Designing an antibody Fv against CyaY

How does an antibody grip a surface built largely from strands, where hydrophobic side chains lie among polar groups and bare backbone? It has to cover the greasy parts while compensating the polar ones for the water they lose. That is our problem with CyaY, an iron-sulfur cluster assembly protein from Azotobacter vinelandii.

The target sequence: MSLTEARFHELIDDLQQNVEDVFEDSDLDVDLENSAGVLSVRFENGSQLILSRQEPLRQLWLAARSGGFHFDYDEAGGRWICDASGDSLGELLARVTLEQIGEELEFPEL

The starting Fv: VH: QVTLVESGGGVVQPGRSLRLSCAFSGFSLSTSGMGVGWIRQAPGKGLEWVAHIYWEDDKYYNPALKSRFTISRDNSKNTLYLQMNSLRAEDTAVYFCARIYYGSDFLFDYWGQGTTVTVSS VL: DIQMTQSPSFLSASVGDRVSITCKASQDIKRYVAWYQQKPGKAPKLLIYYASYLQSGVPDRFSGSGSGTDFTLTISSLQPEDFATYYCQQYYSWPYTFGQGTKLEIK

Modelled complex:
């Protein structure tokens, strides 16, 4: 079942808000910017995470220090799955955050 | 508008060193999702990724060149460098500087015109 | 290192023809292939990324397809400016590697 354009953007808006909430609720000093549908998370050490949307493929893209990751929405599971590794977005965000700043954060089902 | 301009090429003898520069404008390497890198093309041959650097200063090298080549940058001058040591005849090539952009899936979306390095006795 | 093998190495065609160039990876690279066009004396130009995404400013007569190990660049109706050398490139696993090139010439 392919996502409509409207549903795709709604799902991306929701996931970006959830990611912002995780970082805002943490004790971490991060700079969050959401501009033109792109969420940027800048850490104190100057490293960043970028979450952007790729409408033609209905994908979320995550840019991290270790590279770019591409996610499809799994409608049955209600979460975003990396096309290369099969990891969920929540798992990958936790992993890249630990790699970039040494902090263990827990993300909801994403 | 994005531009990249390479310089520092020339004719050098084997075993010598050469430093290439790339002046870029229209973007900043301190901007999240940006990178710059070097790609080379030997005469009549295909393309070879040499090295690149991301906005966080993470550096990646072609394993075959890592022992002799060093990539660096000066963000205050919007300039990328390639230090090439112990040059060999097989290093003869046009060296291109190119921007890496997350919006093009971390691929080279803007390229300079190249600078030619000839390693010849 | 992942090897990228292009076919054919050389292609002769006429303006208006439909042509295809293939690229085969030495292992499964999912959709992580890009295509570049290079004219003599010029820098390469990115055409296609992630197997099928058209880079901004690239004419829609260019298209890409494939996944896994077999990828195709198609030009639906050749124009005079399309005579060039074409390279595929994998970016699934570092170090990123290019195919050897396909030279497209006027018949």
């Amino acid at each position: 079942m392919s996502l409509t354009e409207a549903r795709f953007h709604e799902l991306i808006d929701d996931l970006q808000q959830n990611v912002e909430d995780v970082f805002e609720d943490s004790d971490l000093d991060v700079d969050l910017e959401n501009s033109a549908g792109v969420l940027s998370v800048r850490f104190e050490n100057g490293s960043q995470l970028i979450l952007s949307r790729q409408e033609p493929l209905r994908q979320l893209w995550l840019a991290a220090r270790s590279g770019g990751f591409h996610f499809d929405y799994d409608e049955a599971g209600g979460r975003w799955i990396c096309d290369a590794s099969g990891d969920s977005l929540g798992e990958l965000l936790a992993r890249v955050t630990l790699e970039q700043i040494g902090e263990e954060l827990e993300f909801p089902e994403l | 508008q994005v531009t990249l301009v390479e310089s520092g090429g020339g004719v050098v003898q084997p075993g010598r060193s050469l430093r290439l520069s790339c002046a870029f404008s229209g973007f900043s390497l301190s901007t999240s999702g940006m990178g710059v890198g070097w790609i080379r093309q030997a005469p009549g041959k295909g393309l070879e990724w040499v090295a690149h650097i991301y906005w966080e200063d993470d550096k990646y090298y072609n394993p075959a060149l890592k022992s002799r080549f060093t990539i660096s940058r000066d963000n205050s001058k919007n300039t990328l460098y390639l230090q090439m040591n112990s040059l060999r005849a097989e290093d003869t090539a046009v060296y291109f500087c190119a921007r890496i952009y997350y919006g093009s899936d971390f691929l080279f979306d803007y390229w300079g015109q190249g600078t030619t390095v000839t390693v010849s006795s | 290192d992942i090897q990228m093998t292009q076919s054919p190495s050389f292609l002769s065609a006429s303006v208006g023809d439909r042509v295809s160039i293939t690229c085969k990876a030495s292992q499964d690279i999912k959709r992580y292939v890009a295509w570049y066009q290079q004219k003599p004396g010029k820098a390469p130009k990115l055409l296609i990324y992630y197997a099928s995404y058209l880079q901004s400013g690239v004419p829609d007569r260019f298209s890409g397809s494939g996944s896994g190990t077999d990828f195709t660049l198609t030009i639906s109706s050749l124009q005079p400016e399309d005579f060039a050398t074409y390279y595929c490139q994998q970016y699934y696993s570092w170090p990123y590697t290019f195919g050897q090139g396909t030279k497209l010439e006027i018949k």

Nothing here comes from an experiment: a model predicts every structure and every change in binding. Residues are numbered sequentially along each chain, not by an antibody scheme.

1. We begin with three heavy-chain mutations: W to L at position 55 and E to Q at position 56 in CDR-H2, and G to H at position 103 in CDR-H3. The starting Fv has no reliable placement on CyaY, so we cannot say what the old residues touch. Predicted binding is unchanged and still poor, and the starting Fv remains our working design.

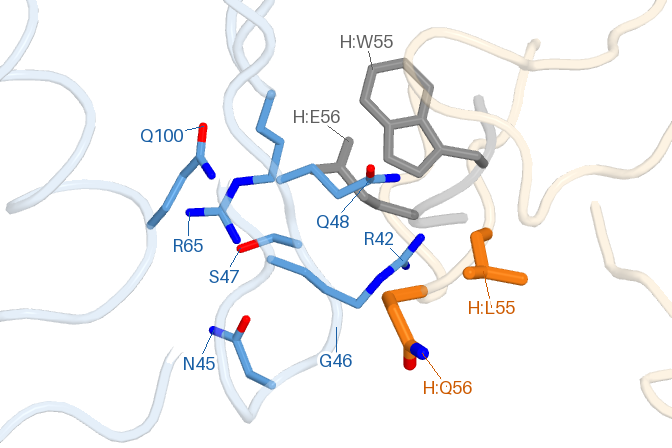
Heavy-chain W to L at position 55 and E to Q at position 56, with old side chains gray, new ones orange, and target residues, including N45, S47 and R65, blue. Dashes in these pictures mark polar contacts in a single prediction; the text goes by what most predictions agree on, which may be fewer bonds.

2. Now the heavy-chain mutations are E to N at position 56, D to F at position 105 and F to K at position 106, again with no trustworthy contacts to start from. The modelled interaction is just as poor. The Fv still finds no definite position, and we keep none of them.

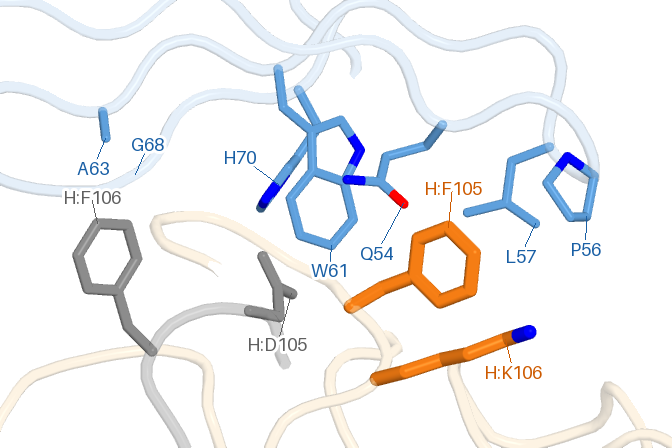
Heavy-chain D to F at position 105 and F to K at position 106, with target W61, A63 and H70.

3. Take heavy-chain Y to W at position 102, together with light-chain W to Y at position 94 and Y to W at position 96 in CDR-L3. The old residues have no established partners. Predicted binding is greatly improved, and this becomes the working design. Heavy-chain W102 lies against target I50 and A63, a hydrophobic patch that should suit a broad ring. Neither light-chain residue touches CyaY consistently, but they may shape the neighbouring loops, so we cannot single out one mutation.

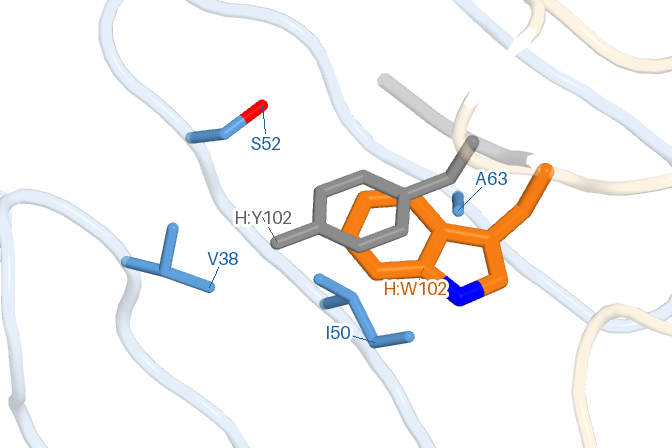
Heavy-chain Y to W at position 102, with target V38, I50, S52 and A63.

4. Next come heavy-chain W to Y at position 102, the ring on target I50 and A63, and light-chain S to R at position 93, where serine has no regular partner. The modelled interaction gets much weaker, and we discard the pair. No dependable placement survives, so contacts cannot tell us whether the smaller ring or the new charge is responsible.

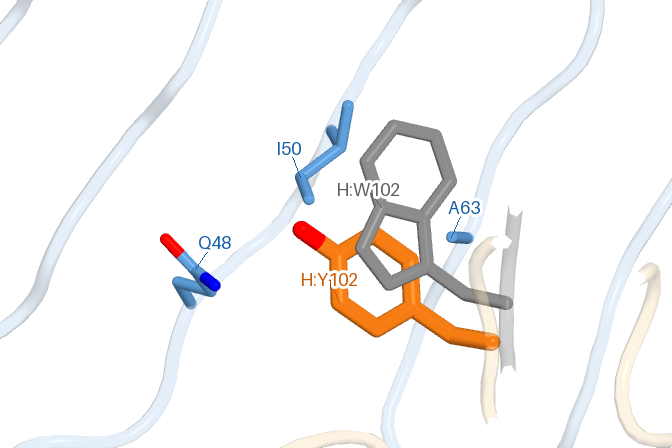
Heavy-chain W to Y at position 102, with target Q48, I50 and A63.

5. This design has heavy-chain E to D at position 56, W to L at position 102 and D to F at position 105. The glutamate hydrogen-bonds to target S47 and forms a salt bridge with R65, the tryptophan covers target I50 and A63, and the aspartate meets target W61 and hydrogen-bonds to H70. Predicted binding is about unchanged, and the working design stays. The Fv, however, sits differently. Heavy-chain D56 bonds to the backbone of target G68, heavy-chain L102 grazes target V38 and A63, and heavy-chain F105 rests on target S35, A36 and V38. One set of contacts apparently substitutes for another.

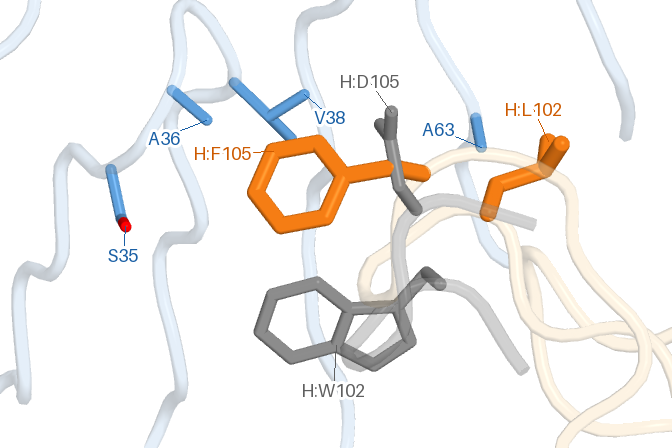
Heavy-chain W to L at position 102 and D to F at position 105, with target S35, A36, V38 and A63 and the old binder superimposed on the new pose.

6. Consider heavy-chain E to W at position 56, the partner of target S47 and R65, with light-chain R to Q at position 31, Y to K at position 32 and Y to L at position 50. The arginine touches target L57. Between them, the tyrosines cover target L57, W61 and A84 and hydrogen-bond to Q59, H70 and D83. Predicted binding is sharply reduced, and we keep the working design. The Fv has no clear placement, plausibly because so much polar and aromatic contact goes at once.

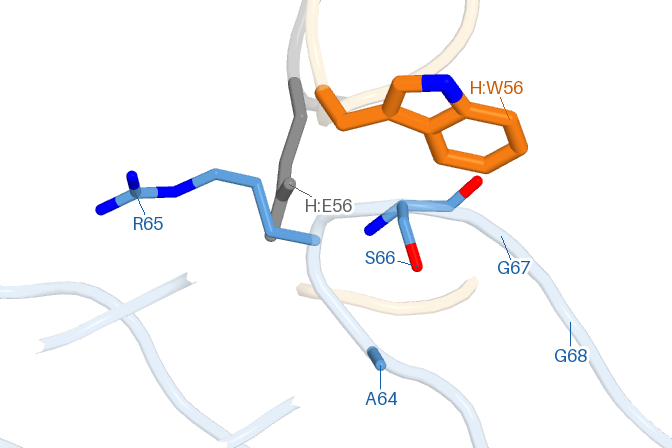
Heavy-chain E to W at position 56, with target A64 through G68 and the old binder superimposed on the new pose.

7. We pair heavy-chain W to Y at position 102 with S to N at position 104. The tryptophan sits on target I50 and A63, while the serine has no lasting contact. There is essentially no change in predicted binding, and neither mutation is kept. Heavy-chain Y102 covers the same patch, N104 stays free, and light-chain Y92 picks up target A84. Tyrosine can evidently serve here, which casts suspicion on the light-chain arginine in design 4.

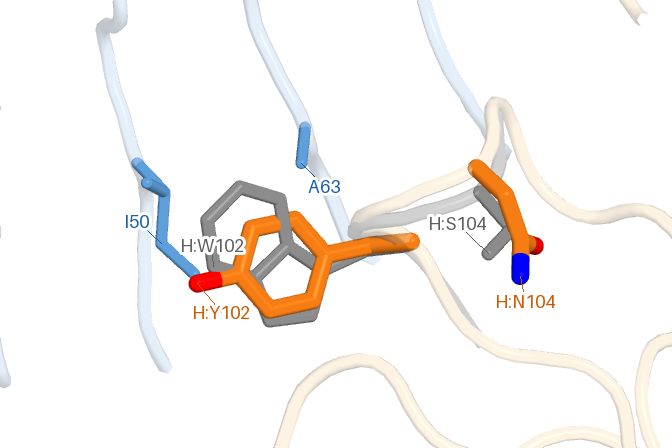
Heavy-chain W to Y at position 102 and S to N at position 104, with target I50 and A63.

8. Heavy-chain W to Y at position 102, over target I50 and A63, now comes with F to Y at position 106, whose ring lies on target A63, G67 and G68. The modelled interaction holds about level, so the working design stands. Both rings retain their partners, and heavy-chain Y106 adds a hydrogen bond to the backbone of target A64. That bond may only repay the cost of taking a hydroxyl out of water.

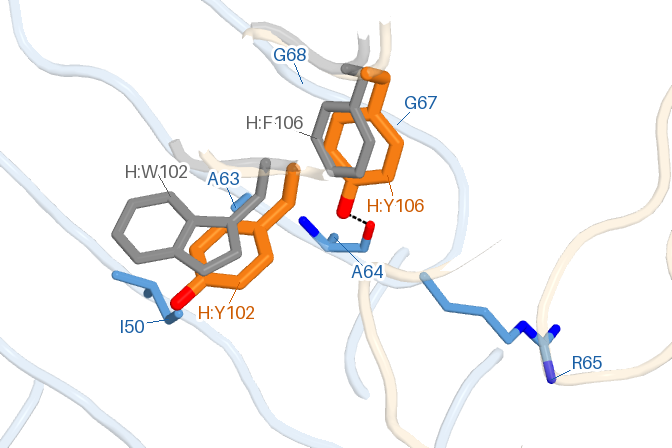
Heavy-chain W to Y at position 102 and F to Y at position 106, with target I50, A63, A64, G67 and G68.

9. Here we have heavy-chain G to A at position 33 and M to V at position 34 in CDR-H1, heavy-chain S to N at position 104, and light-chain Y to T at position 94. None of the old residues steadily touches CyaY. The modelled interaction gets much stronger, and all four mutations enter the working design. Among them only heavy-chain A33 reaches the target, brushing Q48 and I50. But heavy-chain S32 gains target S47 and R65, and heavy-chain W55 gains target N45, so the group may help by settling the loops.

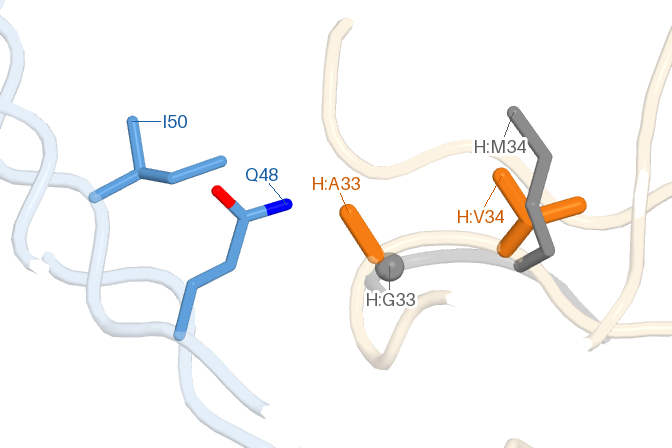
Heavy-chain G to A at position 33 and M to V at position 34, with target Q48 and I50.

10. Next are heavy-chain Y to T at position 101 and light-chain T to Y at position 94, both at sites without a stable target contact. Predicted binding is reduced, and we leave the pair behind. The new residues also lack partners. Elsewhere, heavy-chain W55 loses target S47 and light-chain Y53 loses target P56, while light-chain Y92 gains target A84, which suggests an indirect effect.

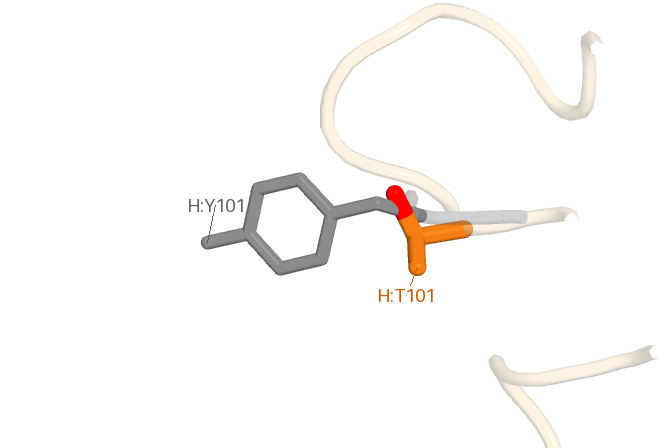
Heavy-chain Y to T at position 101, with no target residue near enough to draw.

11. Now take heavy-chain G to S at position 103 and light-chain Y to W at position 53. The glycine has no consistent partner, whereas the tyrosine nestles against target Q54, P56, L57 and W61. The result is a far weaker modelled interaction, and the working design stays. With no credible placement to inspect, we can only suppose that tryptophan is too bulky or that serine restricts CDR-H3.

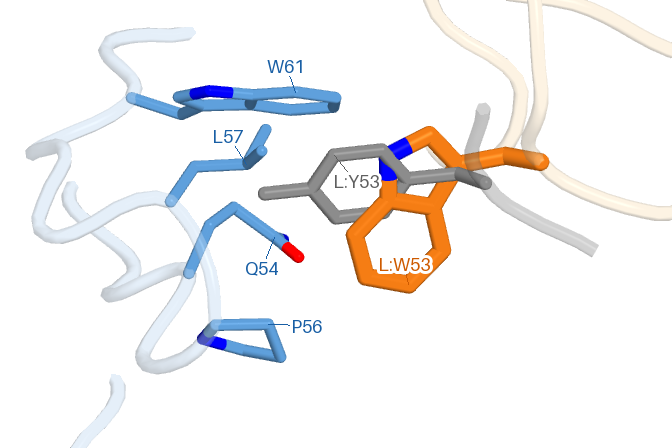
Light-chain Y to W at position 53, with target Q54, P56, L57 and W61.

12. This design combines heavy-chain Y to T at position 101 and G to Q at position 103 with light-chain T to Y at position 94. None of the outgoing residues holds a target contact. Predicted binding is slightly improved, giving us a new working design. The replacements make no steady contacts either, but heavy-chain S32 trades target R65 for Q48, and heavy-chain W55 trades target N45 for A64. Only the glutamine separates this from design 10, so it helps in this setting, perhaps through loop shape.

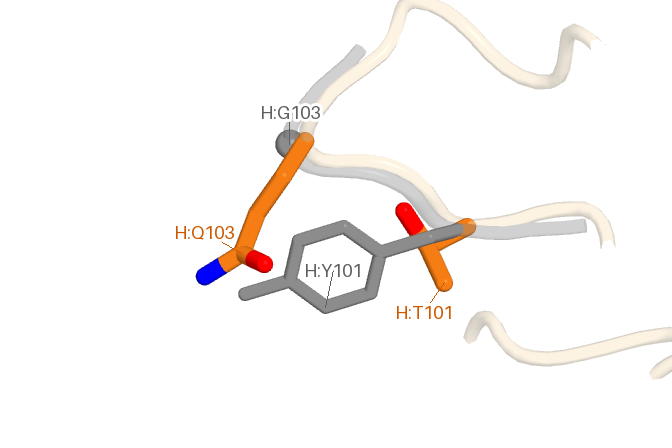
Heavy-chain Y to T at position 101 and G to Q at position 103, with no target residue near enough to draw.

13. We turn to heavy-chain A to V at position 33 and Q to S at position 103, with light-chain Y to T at position 94. In the working design, all three lack persistent contacts. Predicted binding is roughly unchanged, and nothing carries forward. Heavy-chain V33 reaches target I50 and A63, but heavy-chain S32 and W55 lose target Q48 and A64 respectively, possibly cancelling the gain. Serine at heavy-chain position 103 seems tolerable here, making the tryptophan the likelier culprit in design 11.

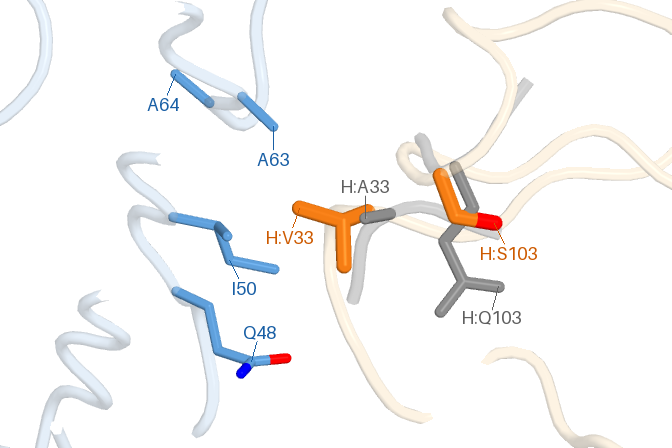
Heavy-chain A to V at position 33 and Q to S at position 103, with target Q48, I50, A63 and A64.

14. Consider heavy-chain W to Y at position 55 with light-chain Y to T at position 94. The tryptophan spans target S47, A64 and R65, and the light-chain tyrosine has no steady partner. The modelled interaction gets weaker, so we keep neither. Heavy-chain Y55 only skims target N45 and G46, and heavy-chain S32 loses target Q48, though heavy-chain E56 gains target R65 and light-chain K30 gains target A84. Since designs 9 and 13 accommodate the threonine, the smaller ring is the probable cause.

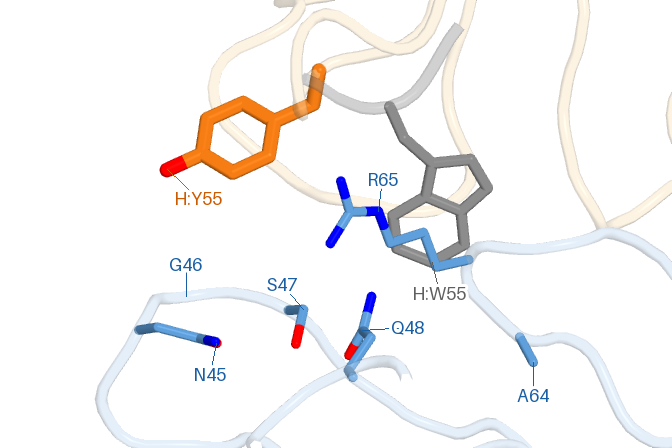
Heavy-chain W to Y at position 55, with target N45, G46, S47, A64 and R65.

The best overall is design 12: VH: QVTLVESGGGVVQPGRSLRLSCAFSGFSLSTSAVGVGWIRQAPGKGLEWVAHIYWEDDKYYNPALKSRFTISRDNSKNTLYLQMNSLRAEDTAVYFCARITWQNDFLFDYWGQGTTVTVSS VL: DIQMTQSPSFLSASVGDRVSITCKASQDIKRYVAWYQQKPGKAPKLLIYYASYLQSGVPDRFSGSGSGTDFTLTISSLQPEDFATYYCQQYYSYPWTFGQGTKLEIK

Its predicted binding is greatly improved over the start, although confidence in the modelled interface is only moderate.

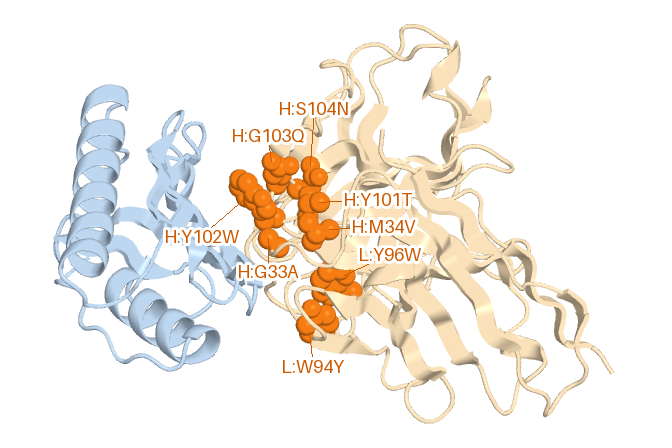
The whole final complex, with the target pale blue, the binder pale orange and side chains that differ from the start as orange spheres.

So what does CyaY want from a binder? The predictions favor heavy-chain aromatics: tryptophan or tyrosine at 102 over target I50 and A63, phenylalanine or tyrosine at 106 over target G67 and G68, and tryptophan at 55 across target S47, A64 and R65. Around them, heavy-chain S32 hydrogen-bonds to the backbone of target G46, heavy-chain D105 hydrogen-bonds to target H70, and heavy-chain D58 pairs with target R65.

They also favor keeping light-chain tyrosines at 32, 50 and 53. With light-chain Y49, these rings cover the area around target L57, W61 and H70, and those at 32 and 50 also supply hydrogen bonds to target Q59, H70 and D83. Loop residues with little contact of their own, such as heavy-chain Q103, deserve attention too.

The predictions discourage shrinking heavy-chain W55, enlarging light-chain Y53, replacing light-chain Y32 and Y50 together, and putting arginine at light-chain position 93. Each warning is an inference, because each of those mutations comes in company with others.